# Fitting a nanobody to a lipoyl-binding domain

A surface that mixes hydrophobic and charged side chains poses a double problem: a binder must cover the former without burying the latter unpaired. Here that surface belongs to a lipoyl-binding domain-containing protein from a Bacillota bacterium, and the binder is a nanobody.

Target sequence: MKIKPRFVELKVPLLTGDETLMTVGEWLVTVGDPVEIDQDLVELIFDDETFRLPSPLDGVLVAIETETGLMVEPGQVLAILEMY

Starting nanobody: QVQLQESGGGLVQAGGSLRLSCAASGSIFSIRAMGWYRQAPGKEREFVAGILGKTVTAYADSVKGRFTISRDNAKNTVYLQMNSLKPEDTAVYYCAVNTESLEGLGISEEEDYDYWGQGTQVTVSS

Modelled complex:
């Protein structure tokens, strides 16, 4: 029986294979919140478009690494999730 | 490949403080978790502290409240601030990093770390 936590990094996706700068929009969850697979966690803004980035797992949001308003690149860590 | 270089060890009186540093070089963009372990003579190597990202930390019970792990991602350096040192803290301290995980990241188990430094001696006199 495992009692040690395991974590997953939520990262900015690579949209087209090109380097694309995005801005972190609204965080839809708060540190400490349970999250479910496919639940939208954060908005990312590119030009006039906003898209929502879903959770890859069931777990808990344990840290926000990149706050609203900051510019980010593909692969940059947005948050840390603890796996159930 | 990642290379790790510890520094900051030495001799200190009980109650004193030391700050350990560990600089990473090589394939530094693959580094995820960073941590510290220690090994006293005749004992098994034990977890001291680990950090993932800026704020996700874990500590061994024996050091909680006295030791603080932090990292400077711009320098790819992890630190261990050791306050209120006791003779029982005497050990070789090792820096370690995790660069790969297929099923998620741990920060508190020896198997979570795949590159290790050479170690730095900390000696706490009574």
């Amino acid at each position: 029986m495992k009692i040690k936590p395991r974590f997953v990094e939520l990262k900015v996706p690579l949209l087209t294979g090109d380097e694309t700068l995005m801005t972190v929009g609204e965080w839809l969850v708060t540190v400490g919140d349970p999250v479910e697979i496919d639940q939208d966690l954060v908005e990312l803004i590119f030009d006039d478009e906003t898209f929502r980035l879903p959770s890859p797992l069931d777990g808990v949001l344990v840290a926000i690494e990149t706050e609203t308003g900051l510019m980010v690149e593909p692969g940059q860590v947005l948050a840390i999730l603890e796996m159930y | 490949q990642v290379q790790l270089q510890e520094s900051g060890g030495g001799l200190v009186q009980a109650g004193g403080s030391l700050r350990l540093s560990c600089a990473a070089s090589g394939s530094i963009f693959s580094i995820r978790a960073m941590g510290w372990y220690r090994q006293a003579p005749g004992k098994e190597r034990e977890f001291v502290a680990g950090i993932l990202g800026k704020t996700v930390t874990a500590y061994a019970d024996s050091v909680k409240g006295r030791f603080t792990i932090s990292r400077d991602n711009a320098k790819n350096t992890v630190y261990l601030q050791m306050n209120s040192l006791k003779p029982e803290d005497t050990a070789v301290y090792y820096c370690a990093v995790n660069t790969e995980s297929l099923e998620g990241l741990g920060i508190s188990e020896e198997e979570d770390y795949d590159y290790w430094g050479q170690g730095t001696q900390v000696t706490v006199s009574s």

Every structure and every effect on binding described here comes from computation rather than experiment. Residues are numbered sequentially along each chain, not by an antibody convention.

The target presents Phe7 and Ile80 among the charges of Lys4, Arg6, Glu9, Lys11 and Glu65. The nanobody approaches through its loops CDR1, CDR2 and CDR3. Each variant is built from, and compared with, the best design so far, called the incumbent. Swapped residues always belong to the binder, and the residues they touch belong to the target.

## The hydrophobic patch and its rim

The first variant combines Val56 to Ser with Ile107 to Thr. Val56, in CDR2, rests on Phe7 and Ile80, while Ile107, in CDR3, also meets Phe7. The computed verdict is strongly detrimental, and no reliable bound arrangement emerges. Both swaps trade hydrocarbon for a hydroxyl, probably a poor cover for an aromatic ring.

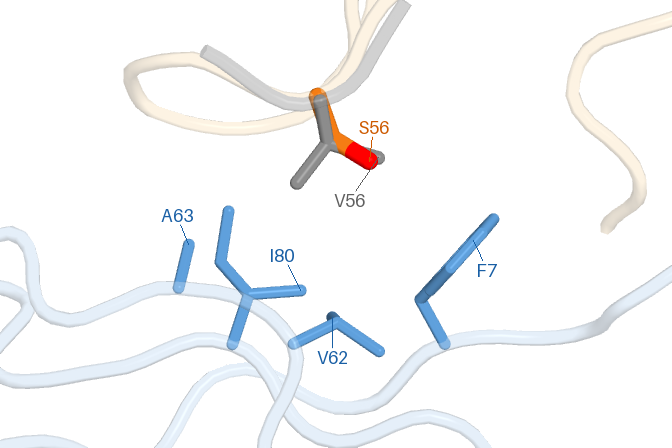
Val56 to Ser, overlaid on the earlier pose near target Phe7 and Ile80, with the old side chain gray, the new one orange and target residues blue. Only one of the repeated predictions is pictured each time, with dashes for its possible hydrogen bonds; the text goes by what most predictions agree on, which may be fewer bonds.

Gly104 to Asn comes with Ser108 to Lys. The Gly104 backbone hydrogen-bonds to Arg6, and Ser108 grazes Lys4. Introduced into the binder, the pair leaves predicted affinity about the same, so the incumbent stays. Asn104 only brushes Arg6, and Lys108 finds no lasting partner. Binder Asp112 loses its salt bridge to Arg6, while binder Glu100 gains one to Lys11, so losses and gains may cancel.

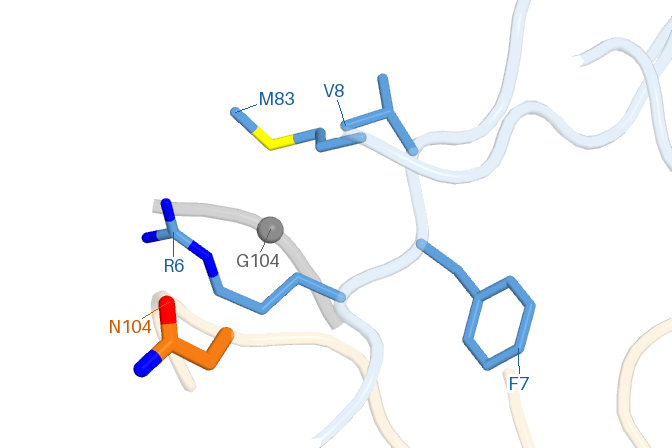
Gly104 to Asn beside target Arg6, Phe7, Val8 and Met83.

Next come Leu52 to Ile, Glu103 to Leu, Glu109 to Trp and Asp112 to Tyr. Leu52 lies against Phe7 and Ile80, Glu103 skims Met83, and Glu109 and Asp112 form salt bridges with Lys4 and Arg6, respectively. Together the swaps greatly weaken the predicted interaction, leaving no trustworthy pose. Removing both acidic partners of a basic patch is a plausible cause, though the other swaps may contribute.

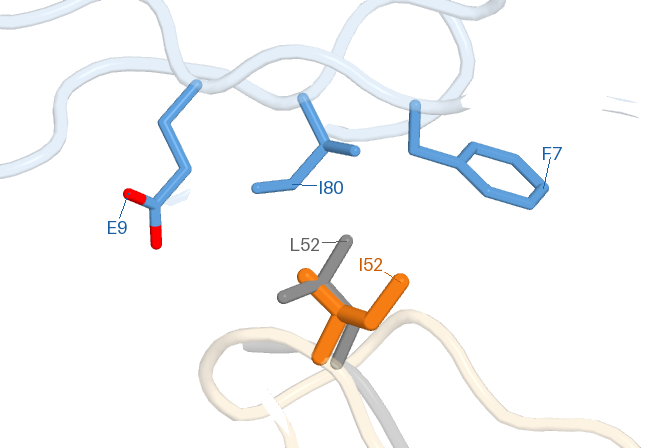
Leu52 to Ile beside target Phe7, Glu9 and Ile80.

## CDR3 along the target strand

Glu103 to Gly is paired with Leu105 to Ile. Glu103 has only its faint contact with Met83, whereas Leu105 hydrogen-bonds backbone to backbone with Phe7 and packs against Phe7 and Glu9. The predicted outcome is a gain of affinity, and this variant becomes the incumbent. Ile105 makes the same contacts and Gly103 hardly any, so contacts do not explain the gain. Isoleucine's β-branch may favor an extended backbone, or glycine may relieve strain.

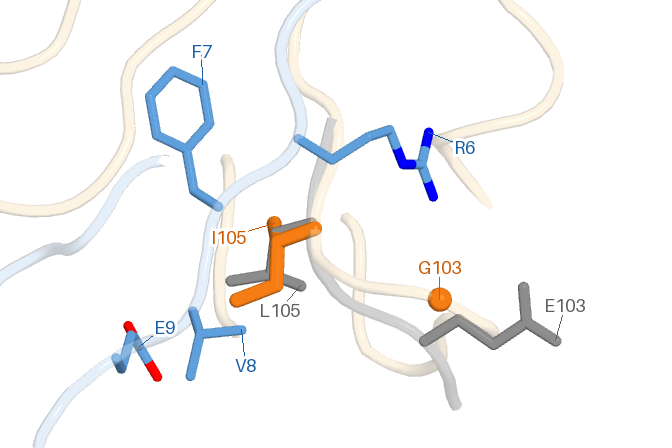
Leu105 to Ile and Glu103 to Gly along target Arg6 through Glu9.

Ile105 to Ala and Gly106 to Arg alter that strand contact and its neighbor, which lightly touches Pro5 and Arg6. The modeled complex suggests much looser binding than the incumbent's. Ala105 keeps the backbone bond but loses the packing. Arg106 reaches Lys4 and Arg6, bringing positive charge to a positive patch, and binder Asp112 loses its salt bridge. Lost packing and repulsion probably both matter.

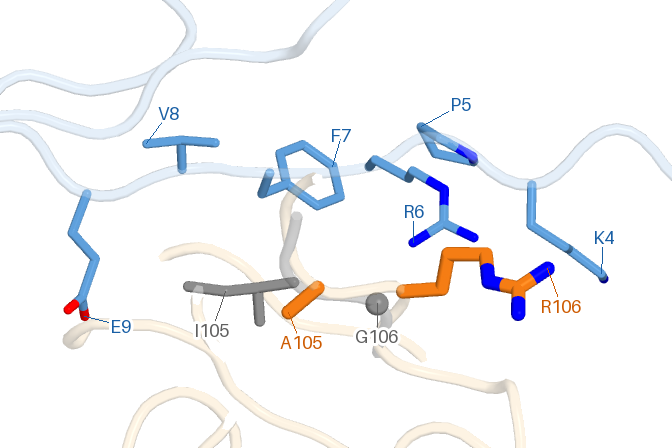
Ile105 to Ala and Gly106 to Arg along target Lys4 through Glu9.

Gly104 to Val and Gly106 to Ile add side chains where the loop has only a backbone bond to Arg6 and glancing contact with Pro5 and Arg6. The computed verdict is beneficial, and both swaps are carried forward. Val104 now packs on Arg6 and Met83, and Ile106 on Lys4 and Arg6. Lysine and arginine have long hydrocarbon stems, and covering them apparently outweighs the loss of several polar contacts, including binder Asp112's salt bridge.

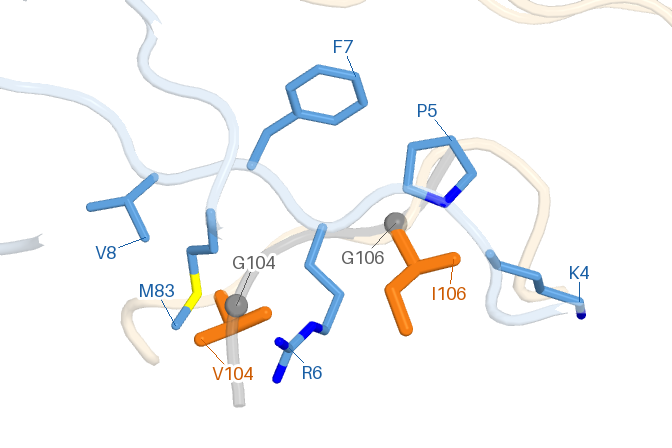
Gly104 to Val and Gly106 to Ile near target Lys4, Arg6 and Met83.

Val104 to Ile and Ile107 to Met modify residues that cover Arg6 with Met83, and Phe7, respectively. Introduced together, they compromise predicted affinity. Both new residues keep the same partners, so the contacts offer no explanation. Extra bulk at 104 or greater flexibility at 107 could be responsible.

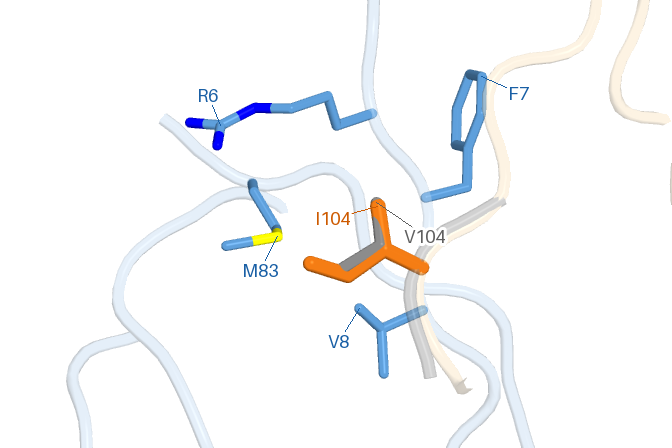
Val104 to Ile near target Arg6 and Met83.

## CDR1, CDR2 and the flanks of CDR3

Leu52 to Tyr accompanies Ile106 to Lys. Leu52 covers Phe7 and Ile80, and Ile106 lies across Lys4 and Arg6. The pair is predicted to weaken the interaction severely, and no dependable pose remains. Tyrosine may crowd the hydrophobic patch, while lysine would put a positive charge beside two others.

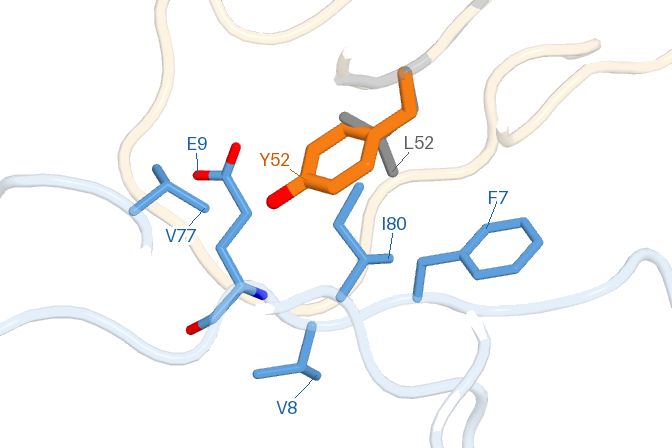
Leu52 to Tyr, overlaid on the earlier pose near target Phe7, Glu9, Val77 and Ile80.

Arg32 to Tyr, in CDR1, joins Ile105 to Leu. In the incumbent both old residues pack against Glu9, and Ile105 also against Phe7. The predicted outcome is a large loss of affinity. Tyr32 touches Glu9 and Val77, and binder Ser101 gains a hydrogen bond to Lys11, but Leu105 retains only its backbone bond. Losing that packing, along with a positive charge near Glu9, probably outweighs the additions.

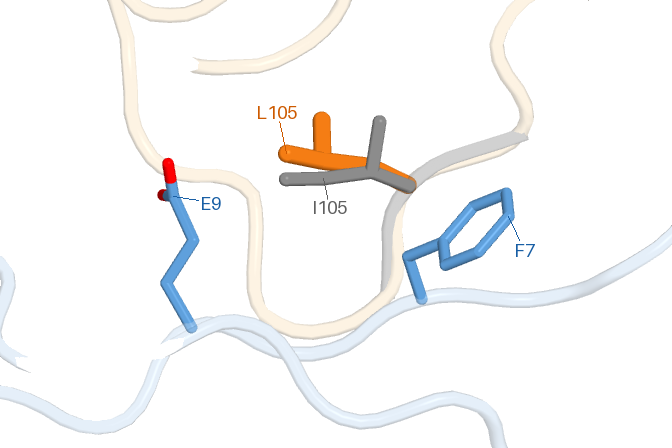
Ile105 to Leu beside target Phe7 and Glu9.

Arg32 to Leu and Ser108 to Asn replace one residue resting on Glu9 and another grazing Lys4. The model suggests far looser binding. Asn108 gains packing and a backbone hydrogen bond with Lys4, but Leu32 scarcely reaches Glu9. Both variants that remove Arg32 fare badly, suggesting that its charge suits this spot, although neither isolates it.

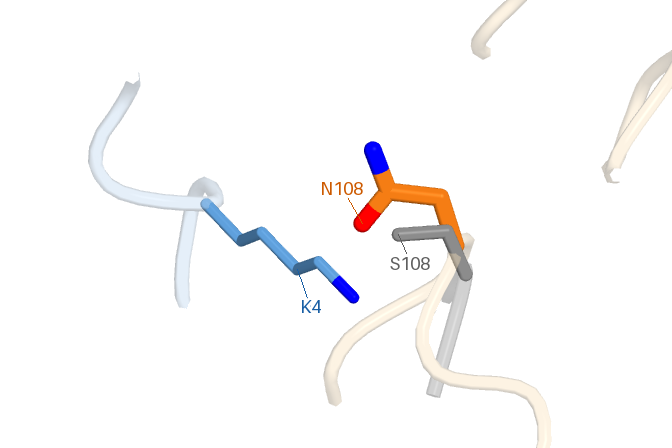
Ser108 to Asn beside target Lys4.

Gly103 to Asp and Ile107 to Arg put charges where glycine skims Phe7 and Val8 and isoleucine packs on Phe7. The computed verdict is strongly detrimental, with no convincing placement of the binder. Arginine would replace a hydrophobic contact with a charge near the target's basic patch, and aspartate may restrict a bend that glycine permits.

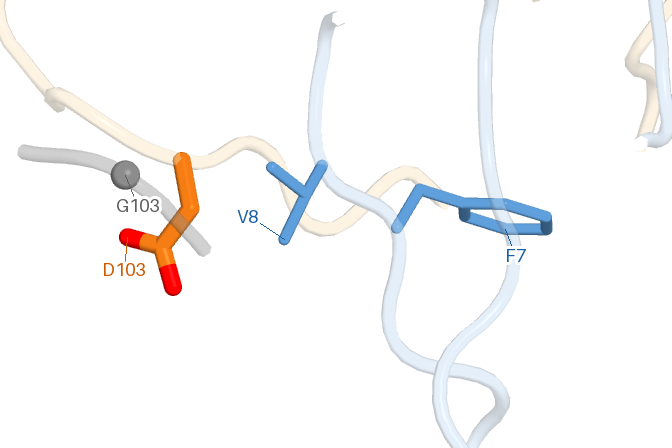
Gly103 to Asp, overlaid on the earlier pose beside target Phe7 and Val8.

Another variant combines Lys54 to Met, Thr55 to Leu, Ile106 to Phe and Glu109 to Met. Lys54 packs and hydrogen-bonds with Glu65, Thr55 brushes Ala63 and Glu65, Ile106 covers Lys4 and Arg6, and Glu109 pairs with Lys4. Predicted affinity is badly compromised. Leu55 packs on Ala63, Phe106 shifts to Pro5 and Arg6, and Met109 touches Lys4 without a salt bridge. Met54 keeps only its backbone bond to Glu65. The added hydrophobic contact seems a poor substitute for the lost polar pairings.

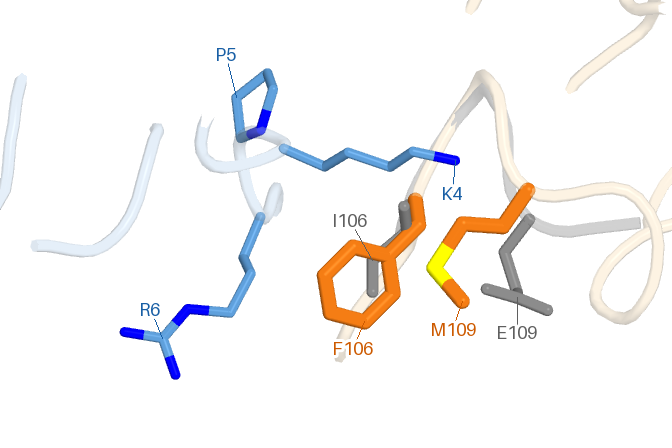
Ile106 to Phe and Glu109 to Met near target Lys4, Pro5 and Arg6.

Val104 to Thr and Ser108 to Thr change a residue packed on Arg6 and Met83 and one at the edge of Lys4. This pair leaves the predicted interaction essentially alone, and the incumbent stands. Thr104 only grazes Arg6, Thr108 still just brushes Lys4, and binder Glu100 gains a salt bridge to Lys11. Either the packing at 104 is dispensable or the new bridge compensates.

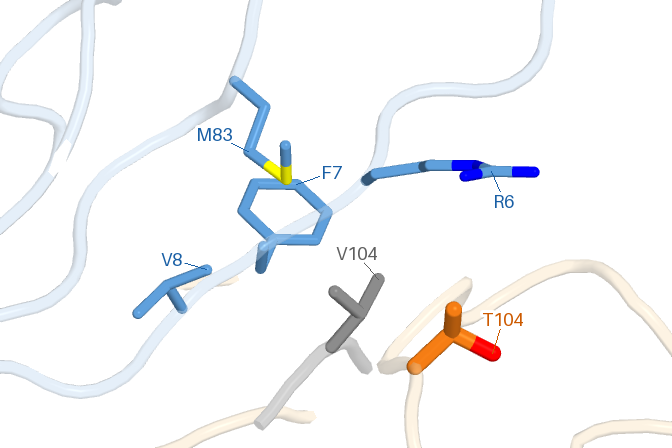
Val104 to Thr near target Arg6 and Met83.

## The central contacts and the charged edges

Ile105 to Leu returns, now with Glu109 to Gly. Ile105 packs on Phe7 and Glu9, and Glu109 forms a salt bridge with Lys4. The predicted outcome is a loss of affinity. Leu105 again keeps only the backbone bond, and Gly109 has no stable contact. Leucine did pack in the starting design, so its fit probably depends on the surrounding loop.

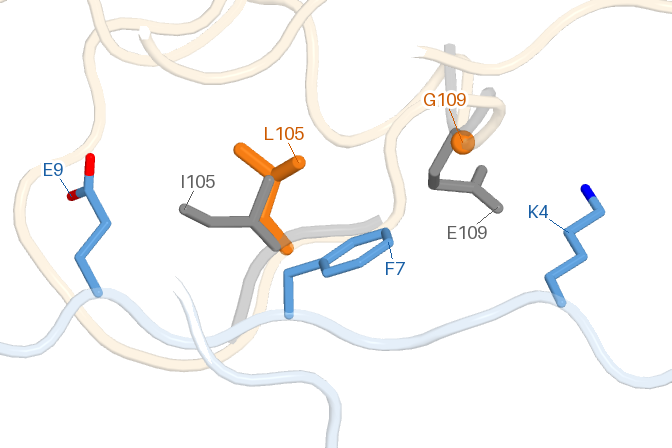
Ile105 to Leu and Glu109 to Gly near target Lys4, Phe7 and Glu9.

Leu52 to Thr and Gly53 to Ser alter adjacent CDR2 residues, the first seated on Phe7 and Ile80, the second just touching Glu65 and Ile80. The modeled complex suggests much looser binding. Thr52 hardly reaches the patch. Ser53 hydrogen-bonds to Glu65, but binder Lys54 loses its hydrogen bonds to that residue. The new bond apparently cannot repay both losses.

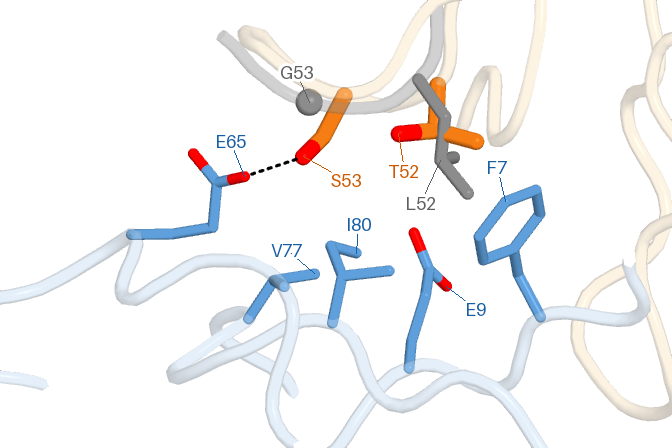
Gly53 to Ser and Leu52 to Thr near target Phe7, Glu65 and Ile80.

Val56 to Phe, Gly103 to Lys, Ile105 to Leu and Glu109 to Gln come together. Val56 and Ile105 both pack on Phe7, Gly103 skims Phe7 and Val8, and Glu109 pairs with Lys4. The computed verdict is strongly detrimental, and the binder finds no credible pose. Crowding at 56 and a shift toward positive charge in CDR3 are plausible causes that cannot be separated here.

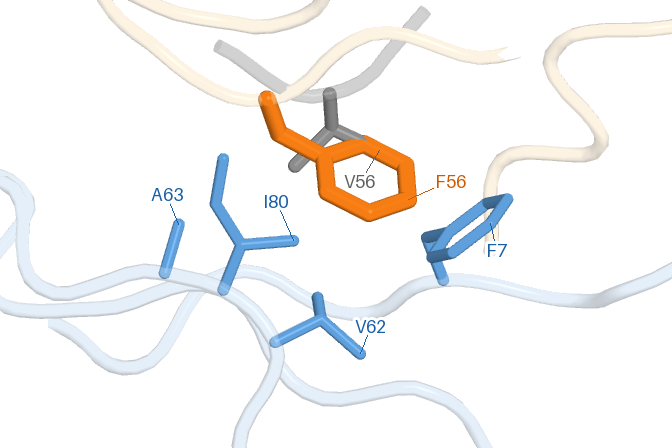
Val56 to Phe near target Phe7, Val62, Ala63 and Ile80.

Ile105 to Trp and Glu109 to His again change the contact with Phe7 and Glu9 and the salt bridge to Lys4. Introduced into the binder, they lower predicted affinity. Trp105 preserves both the backbone bond and the packing, but His109 has no steady partner. Binder Ser101 gains a hydrogen bond to Lys11, while binder Arg32 sits near that like charge. The missing salt bridge is a likely contributor.

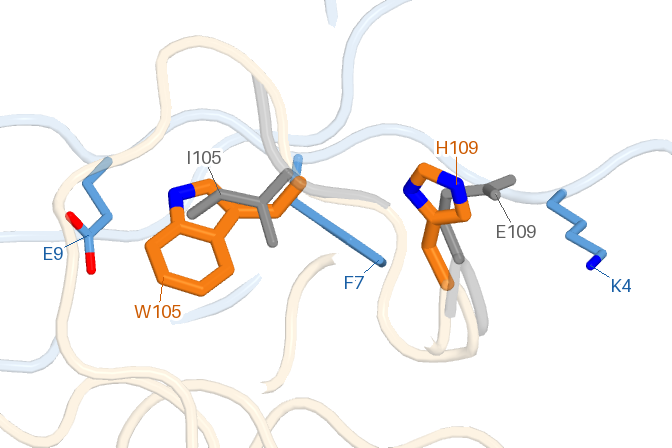
Ile105 to Trp and Glu109 to His near target Lys4, Phe7 and Glu9.

Ala33 to Val, Asn98 to Leu, Ser101 to Asp and Ser108 to Asp involve three positions without lasting target contact and Ser108, which grazes Lys4. The combination strengthens the predicted interaction and becomes the incumbent. Asp101 forms a salt bridge with Lys11, despite lying near Glu9. Asp108 adds packing, a backbone hydrogen bond and a salt bridge with Lys4. These charge pairs are the likeliest explanation, although Val33 and Leu98, still out of contact, might help by shaping the loops.

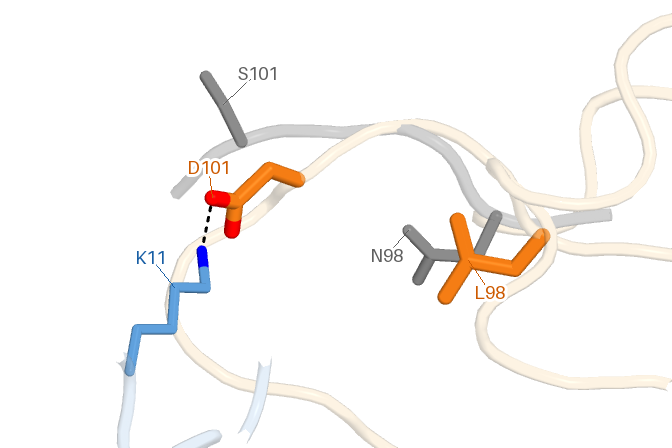
Ser101 to Asp and Asn98 to Leu, shown with target Lys11.

## The assembled interface

This last variant is the best design overall, with a confidently modeled interface and predicted binding far better than the start's. It carries Val33, Leu98, Asp101, Gly103, Val104, Ile105, Ile106 and Asp108.

Final nanobody: QVQLQESGGGLVQAGGSLRLSCAASGSIFSIRVMGWYRQAPGKEREFVAGILGKTVTAYADSVKGRFTISRDNAKNTVYLQMNSLKPEDTAVYYCAVLTEDLGVIIIDEEEDYDYWGQGTQVTVSS

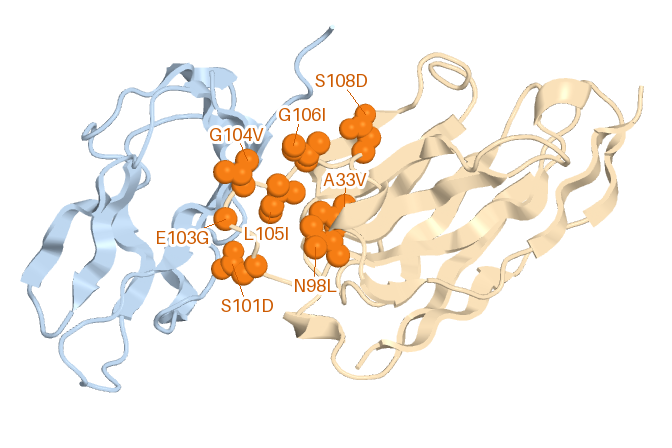
The whole final complex, with the target pale blue, the binder pale orange and side chains that differ from the start as orange spheres.

The predictions favor an aliphatic cover for target Phe7, supplied by binder Leu52, Val56, Ile105 and Ile107. The first two also cover Ile80, and Ile105 adds a backbone bond to Phe7. Beside this core, they favor Ile106 on the stems of Lys4 and Arg6, Val104 or a similarly sized residue at Arg6, and glycine at 103.

Around the rim they favor complementary charge: binder Asp108 and Glu109 for target Lys4, Asp101 for Lys11, Arg32 for Glu9, and Lys54 hydrogen-bonded to Glu65. Because every swap was tested in company, these preferences are inferences. The changes to avoid appear to be polar or charged residues over Phe7, aromatic bulk at 52 or 56, positive charge at 106, and giving up the rim's polar pairings for extra hydrophobic contact.